The target was an FBD domain-containing protein from Heliantheae.

Target sequence: MPHKLPASLVHLKDLFMYVCLMEENEISSALCMMRSSPVLEAIIFQMYDNDKLPIRQTLPNFLDPEGHPDLKLDRLETLVIEMFSNLPVEMDFVKLIMAKSPLLKKVRIELNDNVSVEEELEMLRELVLNPFHRASPSAKLTIVRPYAF

Starting antibody Fv, numbered sequentially along each chain: VH: DVQLQESGPSLVKPSQTLSLTCSVTGDSVINIAWSWIRKFPGNRLEYMGYVNNGGKHFYNPSLKSRISITRDTSKNQYYLDLNSVTTEDTATYYCANYGIDYWGQGTLVTVSA VL: DIVLTQSPATLSVTPGNSVSLSCRASQSIDDNLHWYQQKSHESPRLLIKFATLKASGIPSRFSGSGSGTDFTLSINSVETEDFGMYFCQQAGNYPRTFGGGTKLEIK

This is the structural model for those sequences.
């Protein structure tokens, strides 16, 4: 996947993609789409899992915001993540988008039911105790289970 | 590039179990959770429940003691079992993915003596 | 269960005119409201997610608006292929529920 499409998608306001962030080429594709789409107002990513993935992962700093200076989501107001499995790369991906989105108003993370209540609690504690850079500090971050009743 | 197809009997007698299969073909990488939805005569839609690729499920409380949704990932097939049916279970049954943006063709199941 | 009330039940329109379809939720669901189209002899098709986000491949004449309890699907300059049933669906609270539908028909 190229770093950026040959022509910008100057009218694309809504992006809806299925992504497996354990796959480096899918990370590259998602980044390419976002870099190529300067007027995005909303993004929905549905995470999926490929249980055939090797243990080998991207380097821990691959998704650091400072490594992506040309990623600019200046009009993004809404981010929705569906089937979030709380993989480190999935959380880093969300944090990257939040660091690059100064007009962001809403982030909704819907958990995969495979994430245990104990794991969810640890994730929430980490988010409270280890704050990260947010380009829009007032954005509402909501974390829900799909069937949390 | 993802296709869903329902299969099973079109006629079921009252008190029996309605059993349907959803077969998924095409891009299997988005195949992580699947729903069943039914449409009654008169255009009323009801979300029945889902199963995910880890075997976790959730069922509409209106059906909770009667419904089972299961999977066979080796065949890319998902199953609906609805026990103790009555004529009120007559409907067109659809399978759909988690996001409900891919729908099967639907299969009409009539419950009649 | 959250009740979604769609109005009108039937909407007659001459092609080329614009219409608005209403969906009202019995309690606030924020923007967790989706719109589907179902033409005769077809499966439902997703039009709009989260009140306003157009699904891939949906024509620009379709748009969604609203939040909380009151939601609207707008079709500017209705075309003949637009006739059929329109359903709203909420995912703000479990179980997911659907509205009763609006039939869009030729005047």
């Amino acid at each position: 996947m190229p770093h950026k499409l040959p022509a910008s998608l100057v009218h694309l306001k809504d992006l809806f993609m299925y992504v497996c962030l354990m796959e480096e080429n899918e990370i590259s594709s998602a980044l390419c789409m976002m870099r190529s789409s300067p007027v995005l107002e909303a993004i929905i990513f549905q995470m999926y899992d490929n249980d055939k993935l090797p243990i080998r992962q991207t380097l821990p700093n691959f998704l650091d915001p400072e490594g992506h200076p040309d990623l600019k989501l200046d009009r993004l107001e809404t981010l929705v993540i569906e089937m979030f499995s709380n993989l480190p790369v999935e959380m880093d991906f969300v944090k990257l988008i939040m660091a690059k989105s100064p007009l962001l108003k809403k982030v909704r993370i819907e958990l995969n039911d495979n994430v245990s209540v104990e794991e969810e609690l640890e994730m929430l504690r980490e988010l409270v105790l280890n704050p990260f850079h947010r380009a829009s500090p007032s954005a509402k971050l909501t974390i829900v289970r799909p069937y949390a009743f | 590039d993802v296709q869903l197809q329902e299969s099973g009997p079109s006629l079921v007698k009252p008190s029996q179990t309605l059993s349907l299969t959803c077969s998924v073909t095409g891009d299997s990488v988005i195949n992580i959770a699947w729903s069943w939805i039914r449409k009654f005569p008169g255009n009323r839609l009801e979300y029945m429940g889902y199963v995910n690729n880890g075997g976790k499920h959730f069922y509409n409380p209106s059906l909770k003691s009667r419904i089972s949704i299961t999977r066979d990932t080796s065949k890319n097939q998902y199953y609906l079992d609805l026990n103790s049916v009555t004529t009120e279970d007559t409907a067109t049954y659809y399978c759909a993915n988690y996001g409900i943006d891919y729908w099967g063709q639907g299969t009409l199941v009539t419950v009649s003596a | 269960d959250i009740v979604l009330t769609q109005s009108p039940a039937t909407l007659s329109v001459t092609p080329g005119n614009s219409v608005s379809l209403s969906c009202r939720a019995s309690q606030s669901i924020d923007d967790n409201l989706h719109w589907y189209q179902q033409k005769s002899h077809e499966s439902p098709r997703l039009l709009i997610k989260f009140a306003t986000l157009k699904a891939s491949g949906i024509p620009s004449r379709f748009s969604g608006s609203g939040s909380g309890t009151d939601f609207t699907l707008s079709i500017n300059s209705v075309e003949t292929e637009d006739f059929g049933m329109y359903f709203c669906q909420q995912a703000g609270n479990y179980p997911r529920t659907f509205g009763g539908g609006t039939k869009l028909e030729i005047k």

All structures and binding effects described here were computed, not measured.

## Step 1: CDR-H3

Relative to the starting design, heavy-chain Y98R+G99Q made the predicted interaction stronger, and the variant became the incumbent. Arginine kept the tyrosine's packing against target M83 and P146 and replaced its hydrogen bond to E110 with salt bridges to E110 and D113. Glutamine lay against target Q46 and E82, where glycine had only grazed Q46. Charge pairing and added packing may both have contributed.

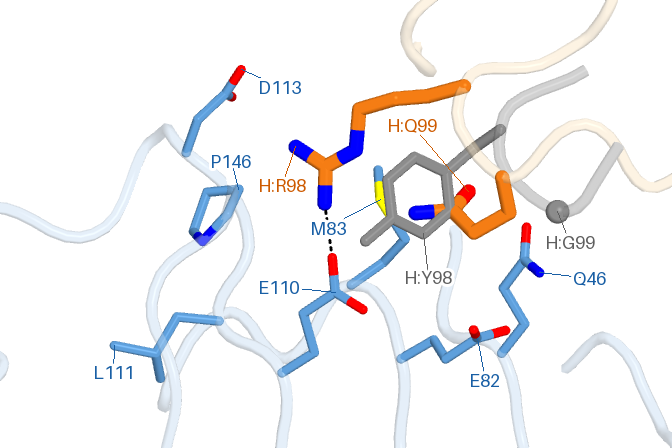
Heavy-chain Y98R+G99Q near target Q46, E82, M83, E110, D113 and P146, with old side chains gray, new ones orange and target residues blue. Throughout, dashed lines are the polar contacts of just the one model drawn; the discussion ignores those that don't recur across predictions.

## Step 2: CDR-H3, L1 and L2

Heavy-chain D101I with light-chain D31Q+F50I likely disfavored complex formation severely and was discarded. The variant could not be placed reliably on the target. In the incumbent, heavy-chain D101 hydrogen-bonded to target Y18 and Q46, light-chain D31 paired with target K106, and light-chain F50 covered target I44, V80, E82 and R108. Disrupting any of these could have mattered.

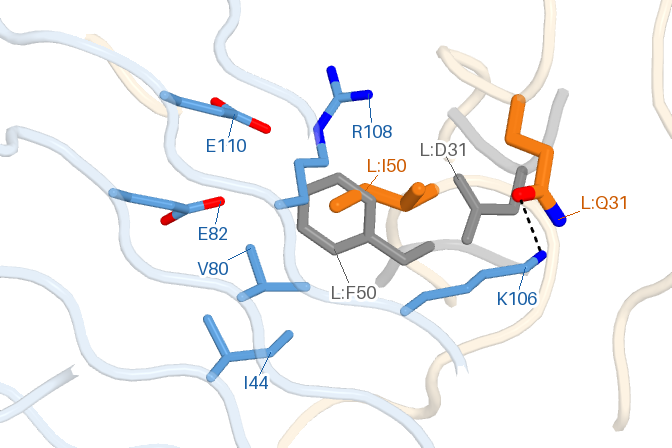
Light-chain D31Q+F50I near target I44, V80, E82, K106 and R108.

## Step 3: CDR-H2 and L2

Heavy-chain F58L with light-chain S56D made binding weaker in the prediction and was dropped. The phenyl ring had rested on target Y147 and A148, which leucine scarcely reached. Light-chain residue 56 only brushed target F16 in either form, so lost aromatic packing seemed the likelier cause.

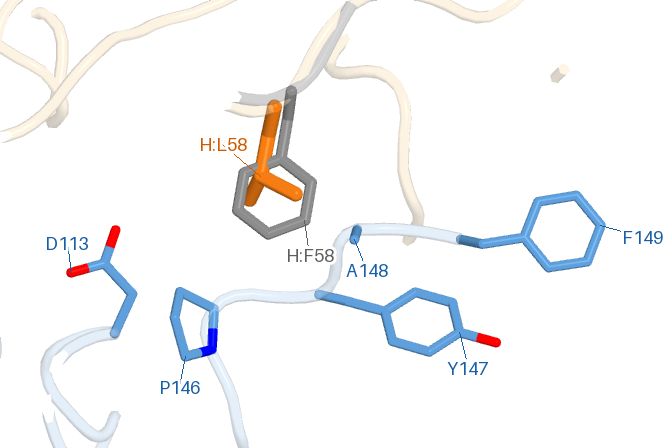
Heavy-chain F58L near target Y147 and A148.

## Step 4: CDR-H1 and L2

Heavy-chain N31D with light-chain F50L was predicted to roughly preserve the incumbent's affinity and was not adopted. The aspartate gave up a hydrogen bond to target D51 and sat against the like-charged D49. Leucine retained target V80 and R108 but lost I44 and E82. A new salt bridge from light-chain D31 to target R108 may have compensated.

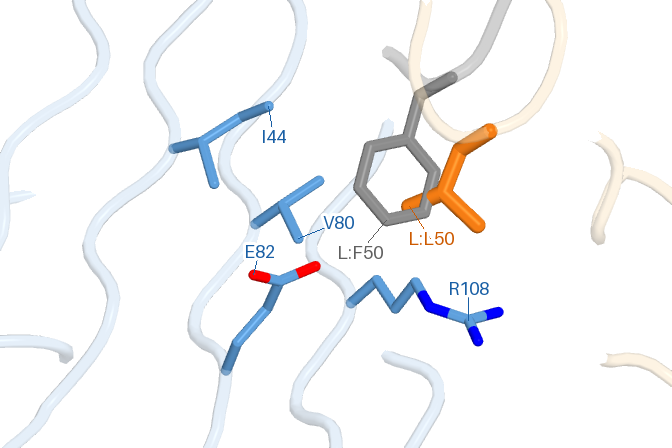
Light-chain F50L near target I44, V80, E82 and R108.

## Step 5: CDR-H2 and L3

For heavy-chain Y50F with light-chain R96P, the call was better predicted binding, and both edits entered the incumbent. Phenylalanine packed against target D113 instead of hydrogen-bonding to it, while proline lost the arginine's marginal contact with target Y147. Heavy-chain N52 moved its hydrogen bond from target D113 to N114, and light-chain S56 gained one to the target F16 backbone. These shifts did not clearly explain the gain.

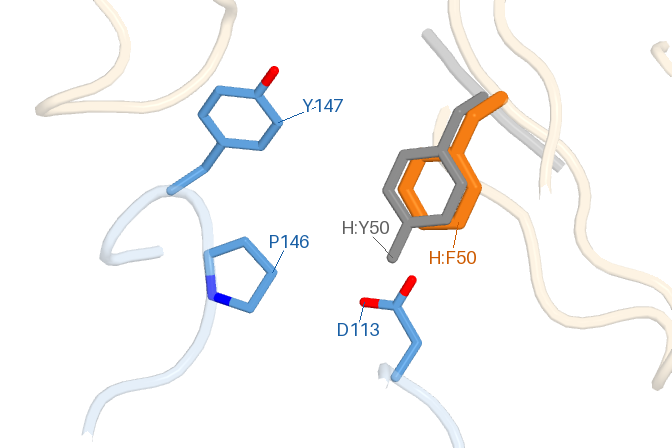
Heavy-chain Y50F near target D113, P146 and Y147.

## Step 6: CDR-L1 and L3

Relative to the incumbent, light-chain N32D+N93D made the modelled interaction neither stronger nor weaker and was set aside. Residue 32 exchanged its hydrogen bond to target R108 for a salt bridge, but repulsion from nearby target E110 may have cancelled the benefit. Light-chain residue 93 had no persistent contact before or after.

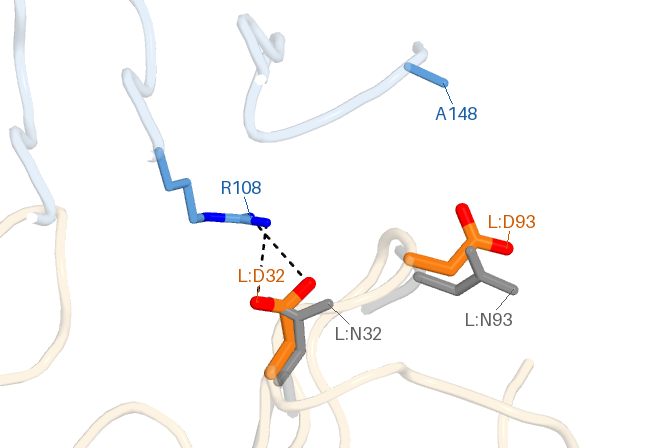
Light-chain N32D+N93D near target R108 and A148.

## Step 7: CDR-H1 and L2

Heavy-chain V29A with light-chain F50P+T52S likely disfavored complex formation strongly and was rejected. Alanine still met target Y48, and serine lost only a faint contact with target D14. Proline, however, reduced the phenylalanine's broad footprint to a glancing contact with target I44. That loss, perhaps with a constrained loop backbone, was the most plausible cause.

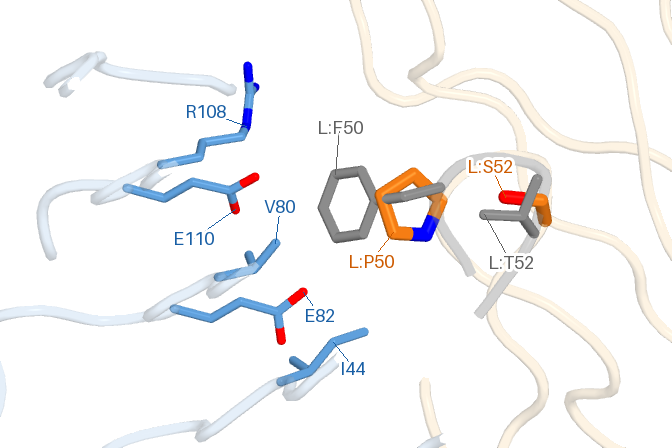
Light-chain F50P+T52S near target I44, V80, E82 and R108.

## Step 8: CDR-L1 and L3

On this prediction, light-chain N32D+Y94F+P96L made binding weaker, so the incumbent stood. The aspartate again paired with target R108 close to E110. Phenylalanine kept target Y147 but lost F149, and leucine gained packing on Y147. Heavy-chain R98 shifted from target P146 to M83. A disturbed fit around the target's C-terminal segment may have been responsible.

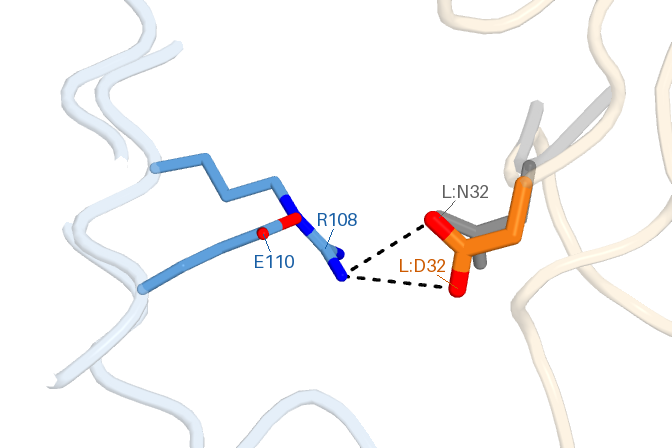
Light-chain N32D near target R108 and E110.

## Step 9: CDR-H1

Heavy-chain S28R+N31R was predicted to leave affinity near the incumbent's and was not retained. R28 traded hydrogen bonds to target N50 for one to Y48 and a salt bridge with E26. R31 newly reached target Y18 and Q46. Losses elsewhere, including the bond from light-chain N32 to target R108, may have offset these gains.

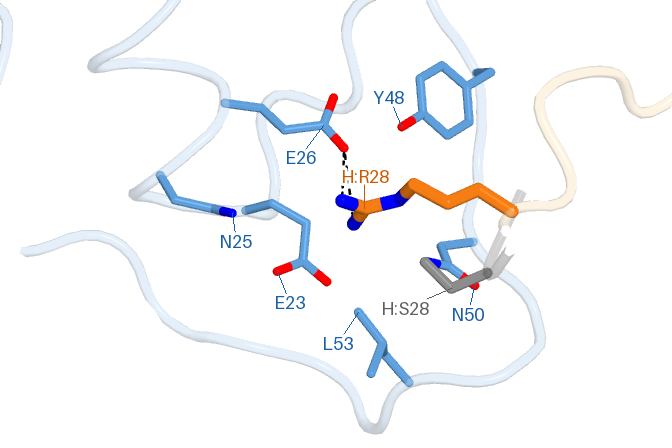
Heavy-chain S28R near target E26, Y48 and N50.

## Step 10: CDR-H3 and L2

Heavy-chain D101S with light-chain L53W was called far worse in predicted binding and was discarded. No dependable model of the complex emerged. Serine removed a carboxylate that had bonded to target Y18 and Q46, and tryptophan may have been too large for the leucine's place against target A42 and I44.

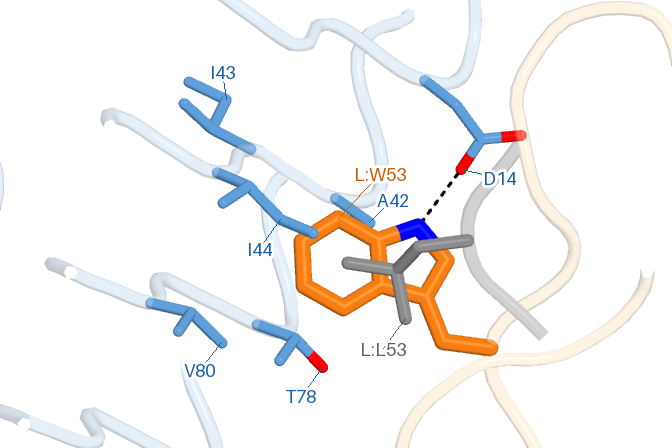
Light-chain L53W near target D14, A42 and I44.

## Step 11: CDR-L1 and L3

Light-chain N32S+A91G left the computed interaction about as strong as the incumbent's and was not kept. The shorter serine lost the hydrogen bond to target R108, suggesting that this bond contributed little. Neither alanine nor glycine at position 91 engaged the target consistently.

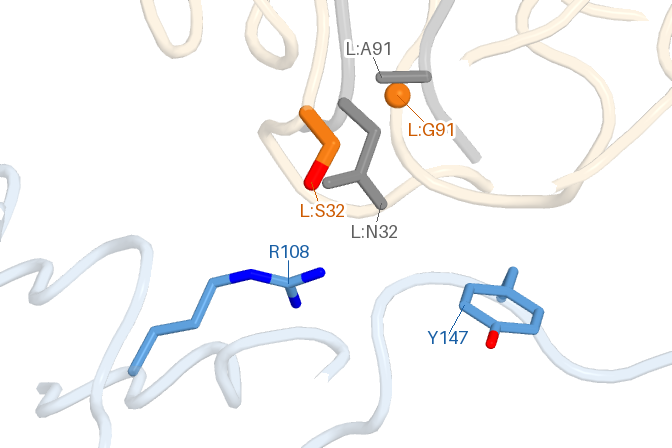
Light-chain N32S+A91G near target R108 and Y147.

## Step 12: CDR-H3 and L2

Heavy-chain D101N with light-chain L53F likely disfavored complex formation by a wide margin and was rejected. Despite its similar size, asparagine lost the aspartate's hydrogen bonds and only skimmed target F16, Y18 and Q46. Phenylalanine added target D14, L15 and I43 to the leucine's contacts, but its bulk may have displaced neighboring loops: heavy-chain R98 also left target P146.

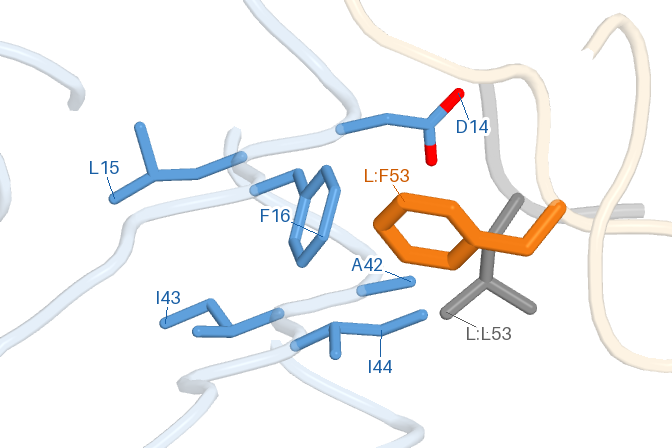
Light-chain L53F near target D14, L15, A42, I43 and I44.

## Step 13: CDR-H1 and H3

As modelled, heavy-chain V29F+D101S made binding weaker, leaving the incumbent unchanged. Phenylalanine contacted target Y48 as valine had. Serine kept contact with target F16 and a hydrogen bond to Y18, but lost the Y18 packing and the Q46 bond, plausibly explaining the decline. The penalty was milder than in step 10, suggesting that tryptophan had added to the damage there.

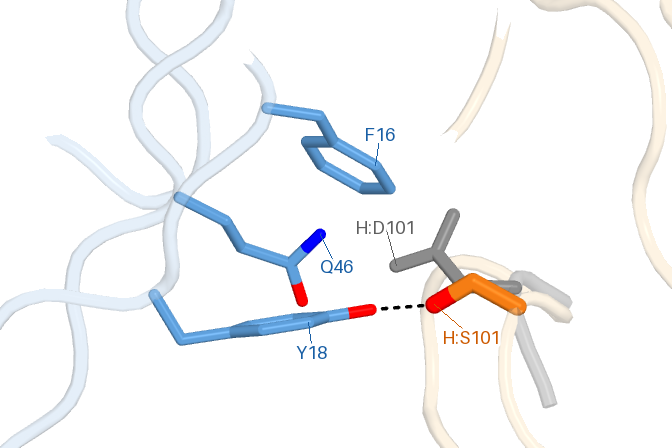
Heavy-chain D101S near target F16, Y18 and Q46.

## Step 14: CDR-H2, L2 and L3

Heavy-chain N53T with light-chain L53I+G92Y was predicted to enhance affinity over the incumbent, and all three edits were carried forward. Where glycine had made no lasting contact, tyrosine packed against target F149 and formed a backbone-to-backbone hydrogen bond with it. Isoleucine kept target A42 and I44 and added D14, while heavy-chain residue 53 remained unengaged. The light-chain edits were the likelier contributors, though neither was tested alone.

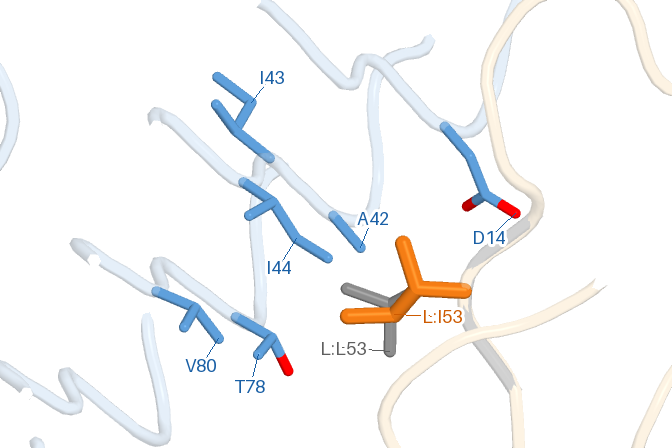
Light-chain L53I near target D14, A42 and I44.

## Step 15: CDR-H3 and L2

For heavy-chain Q99V with light-chain F50I, the computed call was far worse, and neither was adopted. Valine lost the longer glutamine's packing against target Q46 and M83. Isoleucine left the target's I44 and V80 patch and only grazed K106, R108 and E110. Both smaller, β-branched side chains apparently failed to fill the vacated space.

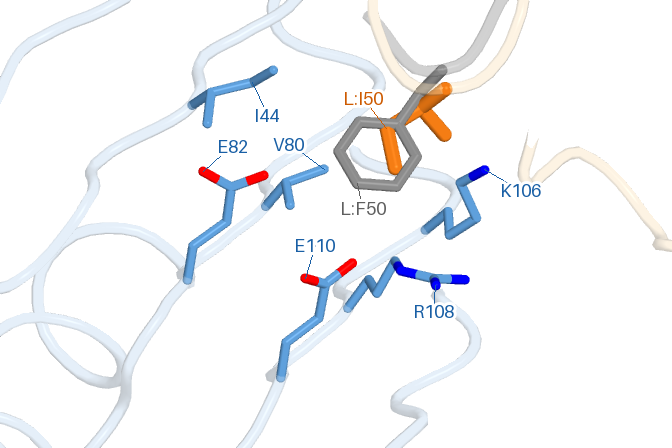
Light-chain F50I near target I44, V80, K106, R108 and E110.

## Step 16: CDR-H1 and H3

Relative to the incumbent, heavy-chain I32V+Y102S made no clear difference to the predicted interaction and was not taken up. Valine lost only marginal contacts with target M83, N112 and N114. Serine gave up packing on target Y18, which was either dispensable or balanced by a restored hydrogen bond from light-chain S56 to the target F16 backbone.

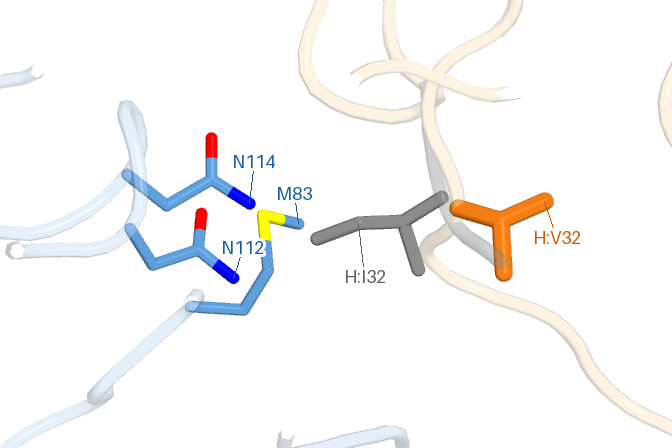
Heavy-chain I32V near target M83, N112 and N114.

## Final design and target preferences

The best design came from step 14 and carried heavy-chain Y50F+N53T+Y98R+G99Q and light-chain L53I+G92Y+R96P. Its predicted binding was far better than the starting design's, and its interface was modelled with confidence.

Final sequence: VH: DVQLQESGPSLVKPSQTLSLTCSVTGDSVINIAWSWIRKFPGNRLEYMGFVNTGGKHFYNPSLKSRISITRDTSKNQYYLDLNSVTTEDTATYYCANRQIDYWGQGTLVTVSA VL: DIVLTQSPATLSVTPGNSVSLSCRASQSIDDNLHWYQQKSHESPRLLIKFATIKASGIPSRFSGSGSGTDFTLSINSVETEDFGMYFCQQAYNYPPTFGGGTKLEIK

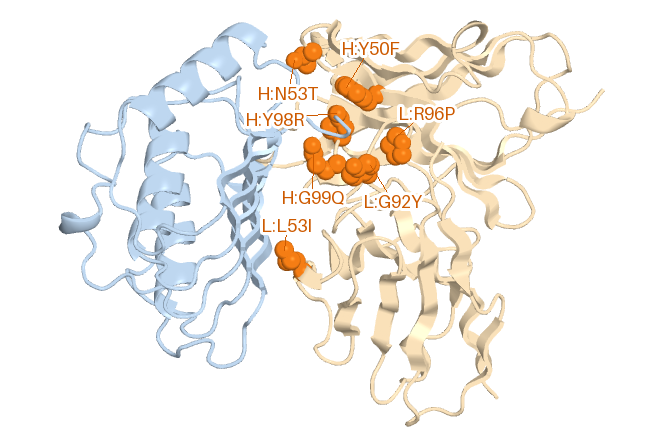
The final complex, with the target pale blue, the binder pale orange and side chains that differ from the start as orange spheres.

Because edits were always combined, preferences at single positions remained inferences. In the heavy chain, the predictions favored a cation at 98 facing target D113, a long polar side chain at 99 against target Q46 and M83, and aspartate at 101 bonded to target Y18 and Q46. Phenylalanine suited heavy-chain positions 50 and 58.

In the light chain, they favored phenylalanine at 50 and a medium-sized aliphatic residue at 53 over the target's hydrophobic A42, I44 and V80. Light-chain D31 and K49 supplied salt bridges to target K106 and E82, respectively, while light-chain Y92, Y94 and P96 provided rings against target Y147 or F149.

The predictions disfavored every variant that replaced heavy-chain D101, put a large aromatic at light-chain 53, or put isoleucine or proline at light-chain 50, although leucine was tolerated there. Extra salt bridges from heavy-chain 28 or light-chain 32 brought no evident gain.